The binder covers a long helix of the Vibrio MSHA biogenesis protein MshA, a surface rich in glycine and alanine, and extends onto a neighbouring patch of aromatic and acidic residues. It is a 94-residue minibinder that presents two helices to the target. All structures and outcomes here come from computation, not experiment.

Target: SLQGLKGAMQGAAGIVYGKAAIDGKDSISDRSATINLGSNNVVKLMNGYPQGNEDGIAKAVSGLEDDWSAVSGSGGTNATSISYSFKGYTSATTEKCSVSYTMVASASEPTIIVNKCN

Starting binder: QRREREYARALARLLLKEAKISAAFLNDMLELLAQKEAEAAAAAEAAGPEDREEAEPVIEYYQRIKRFLRAQYRSLELQREYVDEELRELERQQ

Modelled complex:
Amino acid sequence: SLQGLKGAMQGAAGIVYGKAAIDGKDSISDRSATINLGSNNVVKLMNGYPQGNEDGIAKAVSGLEDDWSAVSGSGGTNATSISYSFKGYTSATTEKCSVSYTMVASASEPTIIVNKCN
Amino acid sequence: QRREREYARALARLLLKEAKISAAFLNDMLELLAQKEAEAAAAAEAAGPEDREEAEPVIEYYQRIKRFLRAQYRSLELQREYVDEELRELERQQ
């Protein structure tokens, strides 16, 4: 279910934050900070959490894009929000049948929202 | 039912990968945090009682990050166990 994907994002973002805090990068908001999760998996940060785009949360959740796709109109370079749906579910939007991950410079933690399919 | 199984399998794969990566990083992070706690405590002791009061928030910060990391890893494992059970139940219905 989409709640499970939200939980995976929460857990992965938390691990990233812990690493960022250890590295002293948990308060950098100018988009310059990164961490490496191993095997050259570089995650772009905002205040220690993954950025809300393909270079942030998508790198933090290993294998996310194997079975999920970014919803059209979300993400992009330096975006603060990206939404994911199950691959092949073309009726998903940023407000329907997706999970949205948002991390803005003014926030101390990300907002992760399940957008119901109904 | 088929779509529910597809979601469960995809989520189980994701959570398994995440748990493996997180377990490796958790051990390394806990060791590094223990080092940073010890360094902060040693610095405070060397500087005297007044400077120890300034060091306590730093030590508490590292302790909070340790608890946070353990909680995040446990949450991922519980989610994986939940999804595995959901998948077994869906497959029993075949």

Replacements always refer to the binder, and each variant is built on and compared with the best design so far.

## Variant 1: L11K

The L11K variant shows reduced predicted binding. Binder L11, in the first helix, rests against target G4, while the lysine version cannot be placed reliably. A charge probably suits this bare stretch of backbone less well than leucine does.

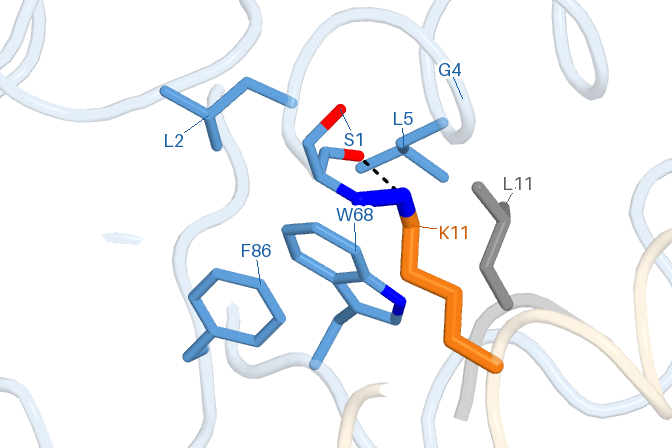
L11K near target G4, L5 and W68, with the old side chain gray, the new one orange and the target blue. In every panel, a dashed line is a polar contact in that particular model; the description keeps to bonds found in a majority of the models.

## Variant 2: E6K + Q72R

E6K + Q72R is flagged for a predicted affinity loss. Binder E6 touches target F86, and Q72, in the second helix, touches target G14. Both replacements add positive charge, but with no dependable model of the complex, neither can be singled out.

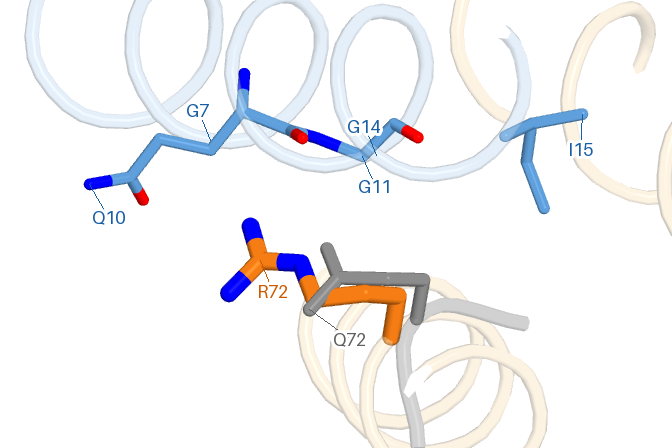
Q72R beside target G11, G14 and I15.

## Variant 3: L26T + I65T + F68H

For L26T + I65T + F68H, computed binding is lower. Binder I65 covers target G18 and A21, F68 covers target G14 and Y17, and L26 has no consistent partner. The variant's placement is uncertain, perhaps because so much nonpolar surface goes at once.

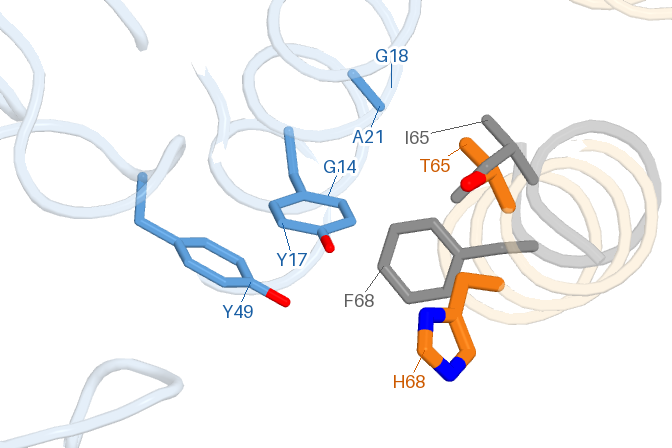
I65T and F68H with target G14, Y17, G18 and A21.

## Variant 4: Y7R + I65Y + L76I

Carrying Y7R + I65Y + L76I, the modelled complex appears less stable than the best design so far. The original residues meet target F86, G18/A21 and G11 respectively. Added charge, bulk or branching could each explain why no convincing arrangement emerges.

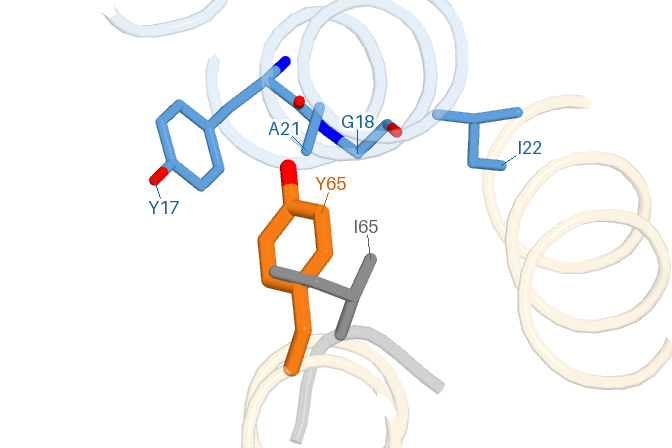
I65Y overlaid on the earlier pose, near target G18 and A21.

## Variant 5: L11W

The L11W variant shows weaker predicted binding. Tryptophan yields no trustworthy replacement for leucine's contact with target G4. Since lysine also loses here, size and shape may matter as well as nonpolar character.

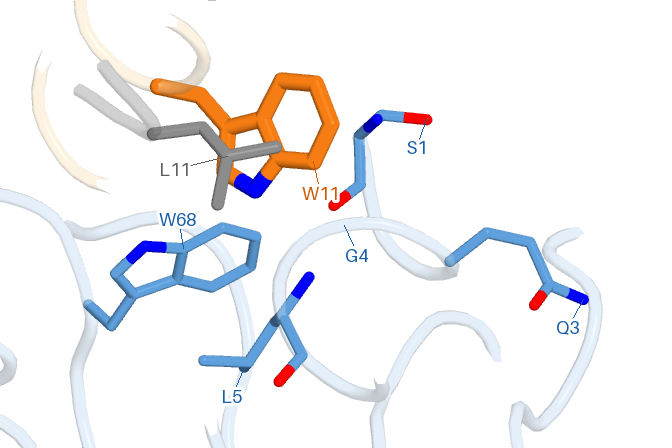
L11W among target G4, L5 and W68.

## Variant 6: Q79T

Q79T is flagged for a predicted affinity gain and is carried forward. Binder Q79 touches target G7 and hydrogen-bonds to the A8 backbone, whereas threonine sits against G4. Binder L11 now reaches target S1 and L5, and M29 reaches I15, although binder E6 and L76 lose their contacts. The shorter side chain may let the helices settle better, outweighing the lost hydrogen bond.

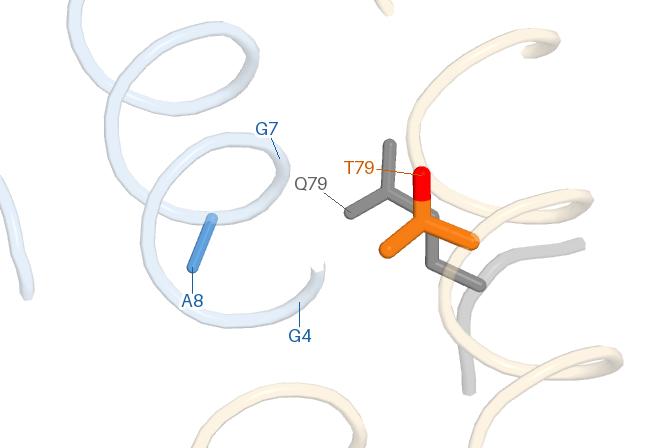
Q79T beside target G4, G7 and A8.

## Variant 7: L11I + S22Q + A46R

For L11I + S22Q + A46R, expected binding is lower. Binder L11 nestles among target S1, G4, L5 and W68, S22 touches target I15, and A46 has no regular partner. The new complex is too uncertain to reveal which replacement matters.

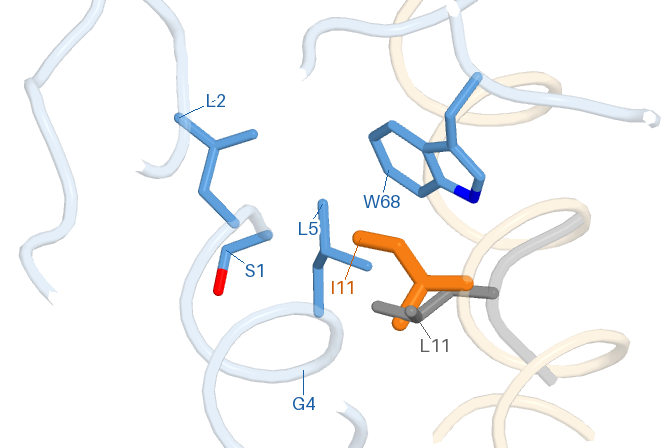
L11I among target S1, G4, L5 and W68.

## Variant 8: K17Y + M29E + F68M

Carrying K17Y + M29E + F68M, the predicted complex appears much less stable, and its geometry is unresolved. Tyrosine cannot keep binder K17's salt bridge to target D66. Glutamate puts charge where M29 meets target I15, K19 and I22, and methionine removes the ring over target G14 and Y17. Each may contribute.

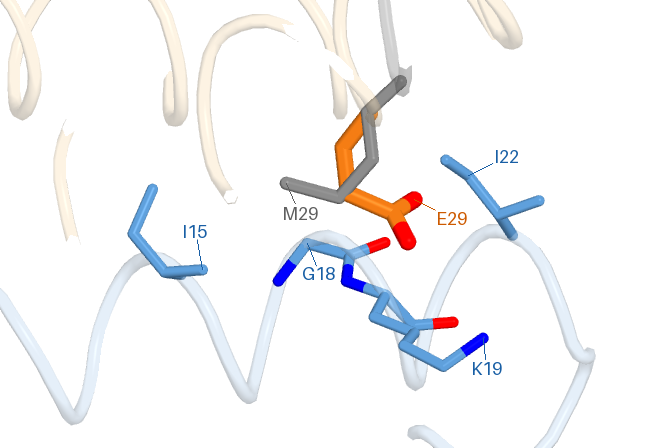
M29E overlaid on the earlier pose, near target I15, K19 and I22.

## Variant 9: Y7F + I21A + F68L

The Y7F + I21A + F68L variant shows sharply reduced predicted binding, with no reliable docking. Binder Y7 lies against target F86, I21 grazes S62, and F68 covers G14 and Y17. Losing the ring at 68 is again a possible cause, though it is not isolated.

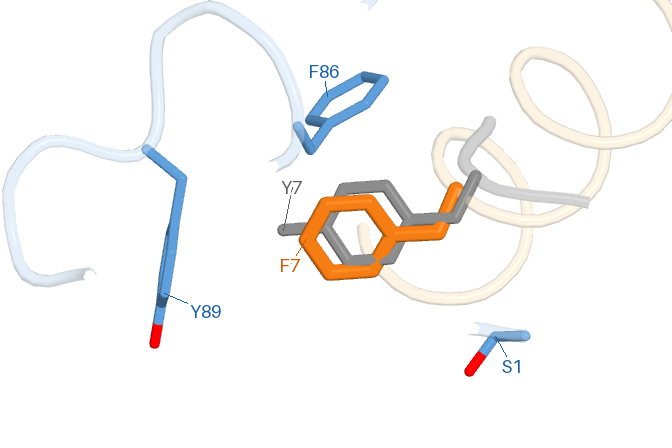
Y7F near target F86 and Y89.

## Variant 10: L14I

L14I is flagged for a predicted affinity loss. Binder L14 touches target V61 and L64, but isoleucine keeps only L64. Binder A10 also loses target F86, and M29 loses I15. Branching nearer the backbone seems to shorten the reach and shift the interface.

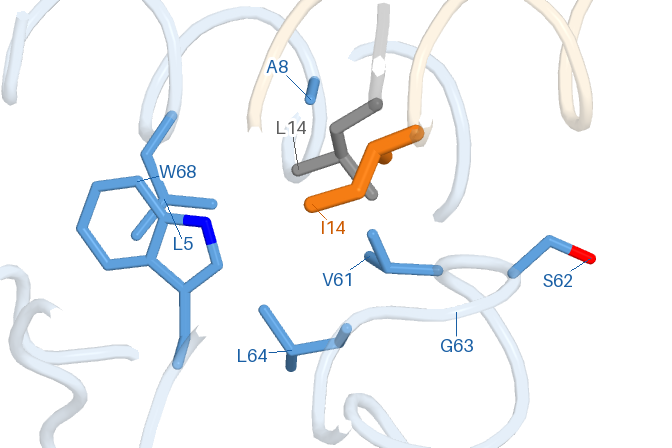
L14I beside target V61, L64 and W68.

## Variant 11: R13H + K36L + I65L

For R13H + K36L + I65L, computed binding is far lower, and the binder's position is unclear. Binder R13 forms a salt bridge with target D67, K36 brushes I22, and I65 touches A21. Shorter, mostly neutral histidine is an unlikely substitute for that arginine, but the effects cannot be separated.

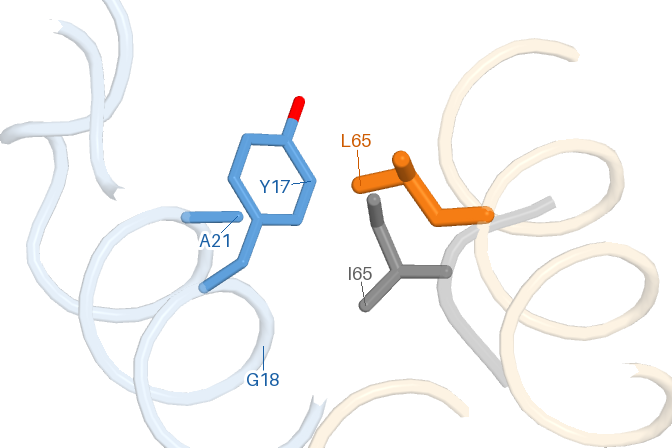
I65L overlaid on the earlier pose, near target G18 and A21.

## Variant 12: S22Q

Carrying S22Q alone, the modelled complex appears less stable. Binder S22 touches target I15, and the glutamine version finds no dependable placement. The longer side chain may fit poorly with its present neighbours.

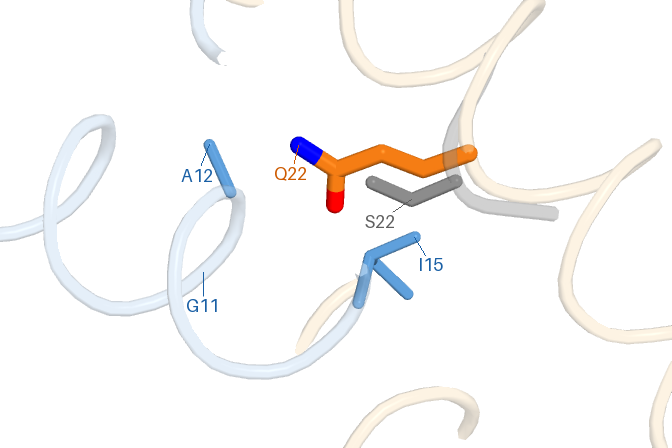
S22Q facing target G11, A12 and I15.

## Variant 13: L11I

The L11I variant shows greatly reduced predicted binding. No credible arrangement replaces leucine's fit among target S1, G4, L5 and W68. Even an isomer loses, suggesting that this site selects for leucine's shape. The contacts do not explain why the loss is milder in variant 7.

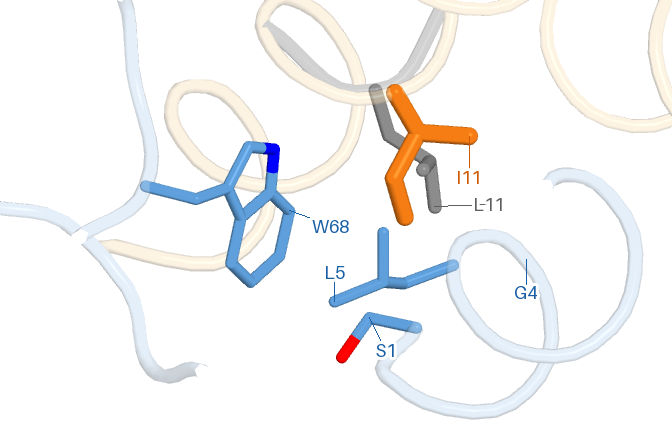
L11I with target S1, G4, L5 and W68.

## Variant 14: M29L + F68H + Q72V

M29L + F68H + Q72V is flagged for a predicted affinity gain, and all three are kept. Binder L29 retains target K19 and I22 but loses I15. Binder H68 still covers target G14 and Y17 and adds a hydrogen bond to the G14 backbone, while V72 extends glutamine's G14 contact to G11 and I15.

Elsewhere, binder E86 hydrogen-bonds to the target S1 backbone and L76 regains G11, while binder S22 and L69 loosen from target I15 and L11 leaves S1. A polar ring and a compact nonpolar residue plausibly suit exposed glycines, but no single replacement earns the credit, and F68H also appears in the losing variant 3.

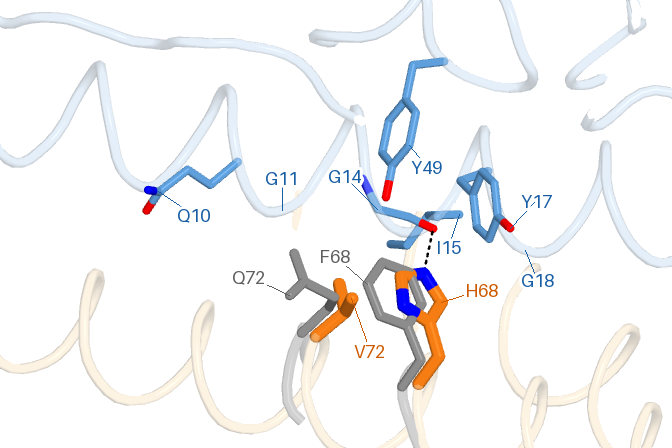
F68H and Q72V over target G11, G14, I15 and Y17.

## Variant 15: S22Q

For S22Q on this new background, predicted binding is far higher, and the replacement stays. Where serine only skims target I15, glutamine lies against G11 and I15 and hydrogen-bonds to the A8 backbone. Binder L11 trades target L5 for F86, L15 trades A8 for W68, L14 gains D67, and L29 loses I22.

The same replacement loses in variant 12, so the changes at 29, 68 and 72 presumably create the room or alignment that glutamine needs.

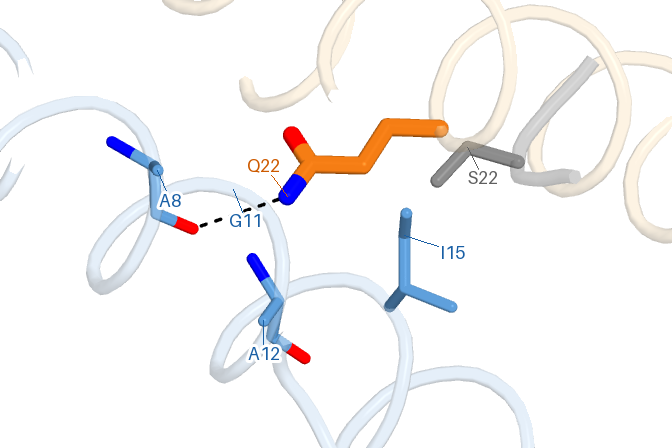
S22Q beside target A8, G11 and I15.

## Variant 16: L15Y + H68E + V72L

Carrying L15Y + H68E + V72L, the computed complex appears far less stable and has no well-defined pose. Larger residues replace binder L15, against target G4 and W68, and V72, against G14. Glutamate also lacks histidine's ring and cannot normally donate a hydrogen bond to target G14. Crowding and charge are both plausible causes.

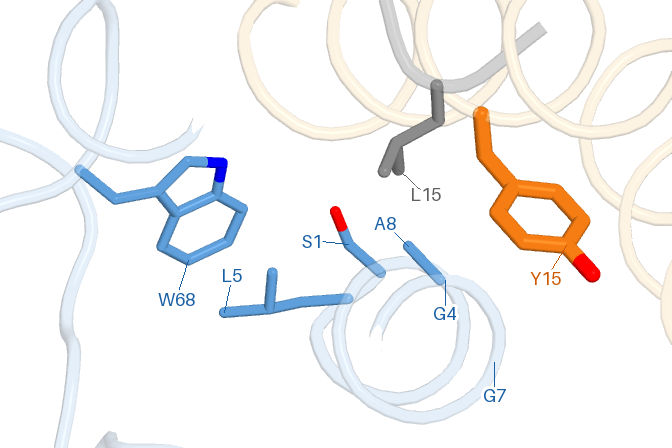
L15Y near target G4, A8 and W68.

## Variant 17: Y7S + L32F + L69D

The Y7S + L32F + L69D variant shows much weaker predicted binding and cannot be positioned with confidence. Binder Y7 rests on target F86 and hydrogen-bonds to the K87 backbone, a span serine probably cannot match. Phenylalanine adds bulk at target I22, and aspartate brings charge near G14 and G18. Their separate effects are unknown.

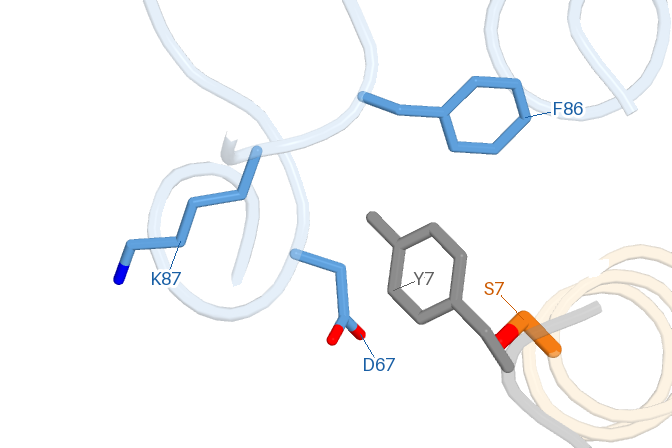
Y7S near target F86 and K87.

## Variant 18: F25G + H68A

F25G + H68A is flagged for a large predicted affinity loss, with no settled pose. The pair removes binder F25's cover of target I15 and L37, along with H68's ring and hydrogen bond at target G14. Lost packing is a likely cause, and glycine may also loosen the binder's helix.

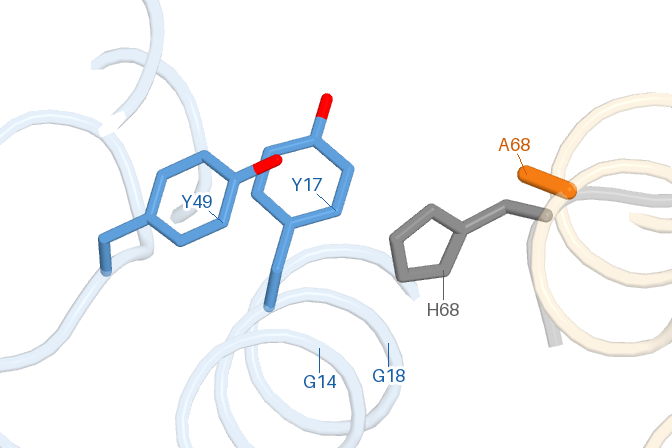
H68A overlaid on the earlier pose, near target G14 and Y17.

## Variant 19: F25M + L33V

For F25M + L33V, predicted binding is higher, and both are kept. Binder M25 preserves phenylalanine's contacts with target I15 and L37, V33 still touches I22, and L29 gains I15. The slimmer pair may allow closer packing, though neither is tested alone.

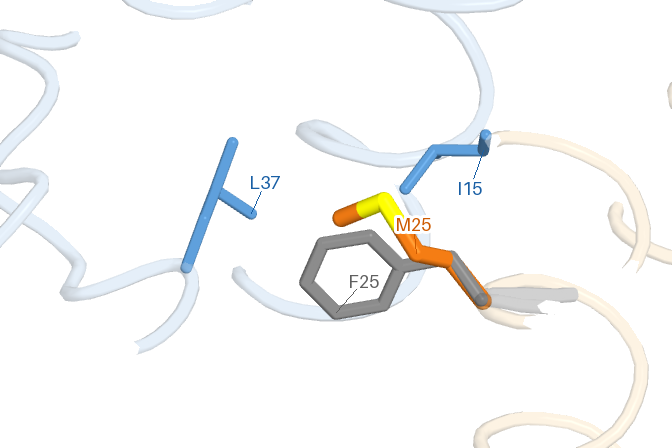
F25M against target I15 and L37.

## The final design

The best design overall combines S22Q + F25M + M29L + L33V + F68H + Q72V + Q79T. Its interface is modelled with confidence, and its predicted binding is far better than that of the starting binder.

Final binder: QRREREYARALARLLLKEAKIQAAMLNDLLELVAQKEAEAAAAAEAAGPEDREEAEPVIEYYQRIKRHLRAVYRSLELTREYVDEELRELERQQ

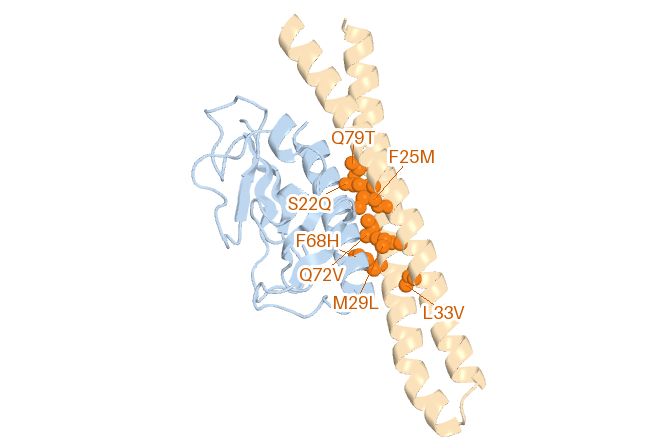
The final complex, with the target pale blue, the binder pale orange and the replaced side chains as orange spheres.

## What this target wants

Along the target's glycine-rich helix, the predictions favor close fit and hydrogen bonds to exposed backbone. Binder T79 and V72 supply compact side chains over target G7 and G14, while Q22 and H68 bond to the A8 and G14 backbones. Q22 helps only once L29, H68 and V72 are present.

Around target I15, I22 and L37, the models favor medium-sized nonpolar residues at binder 25, 29, 32, 33 and 65. At the target's W68/F86 patch, they favor binder Y7 and leucines at 11, 14 and 15, with direct evidence for 11 and 14. Binder E18, Y61 and E86 add hydrogen bonds to target S62, A21/D26 and S1, although none is varied.

The predictions argue against isoleucine at binder 11 or 14, and against lysine or tryptophan at 11. More tentatively, since the evidence comes from combined replacements, they disfavor removing the ring at 68, stripping the side chain from 25, or adding charge at 29, 69 or 72.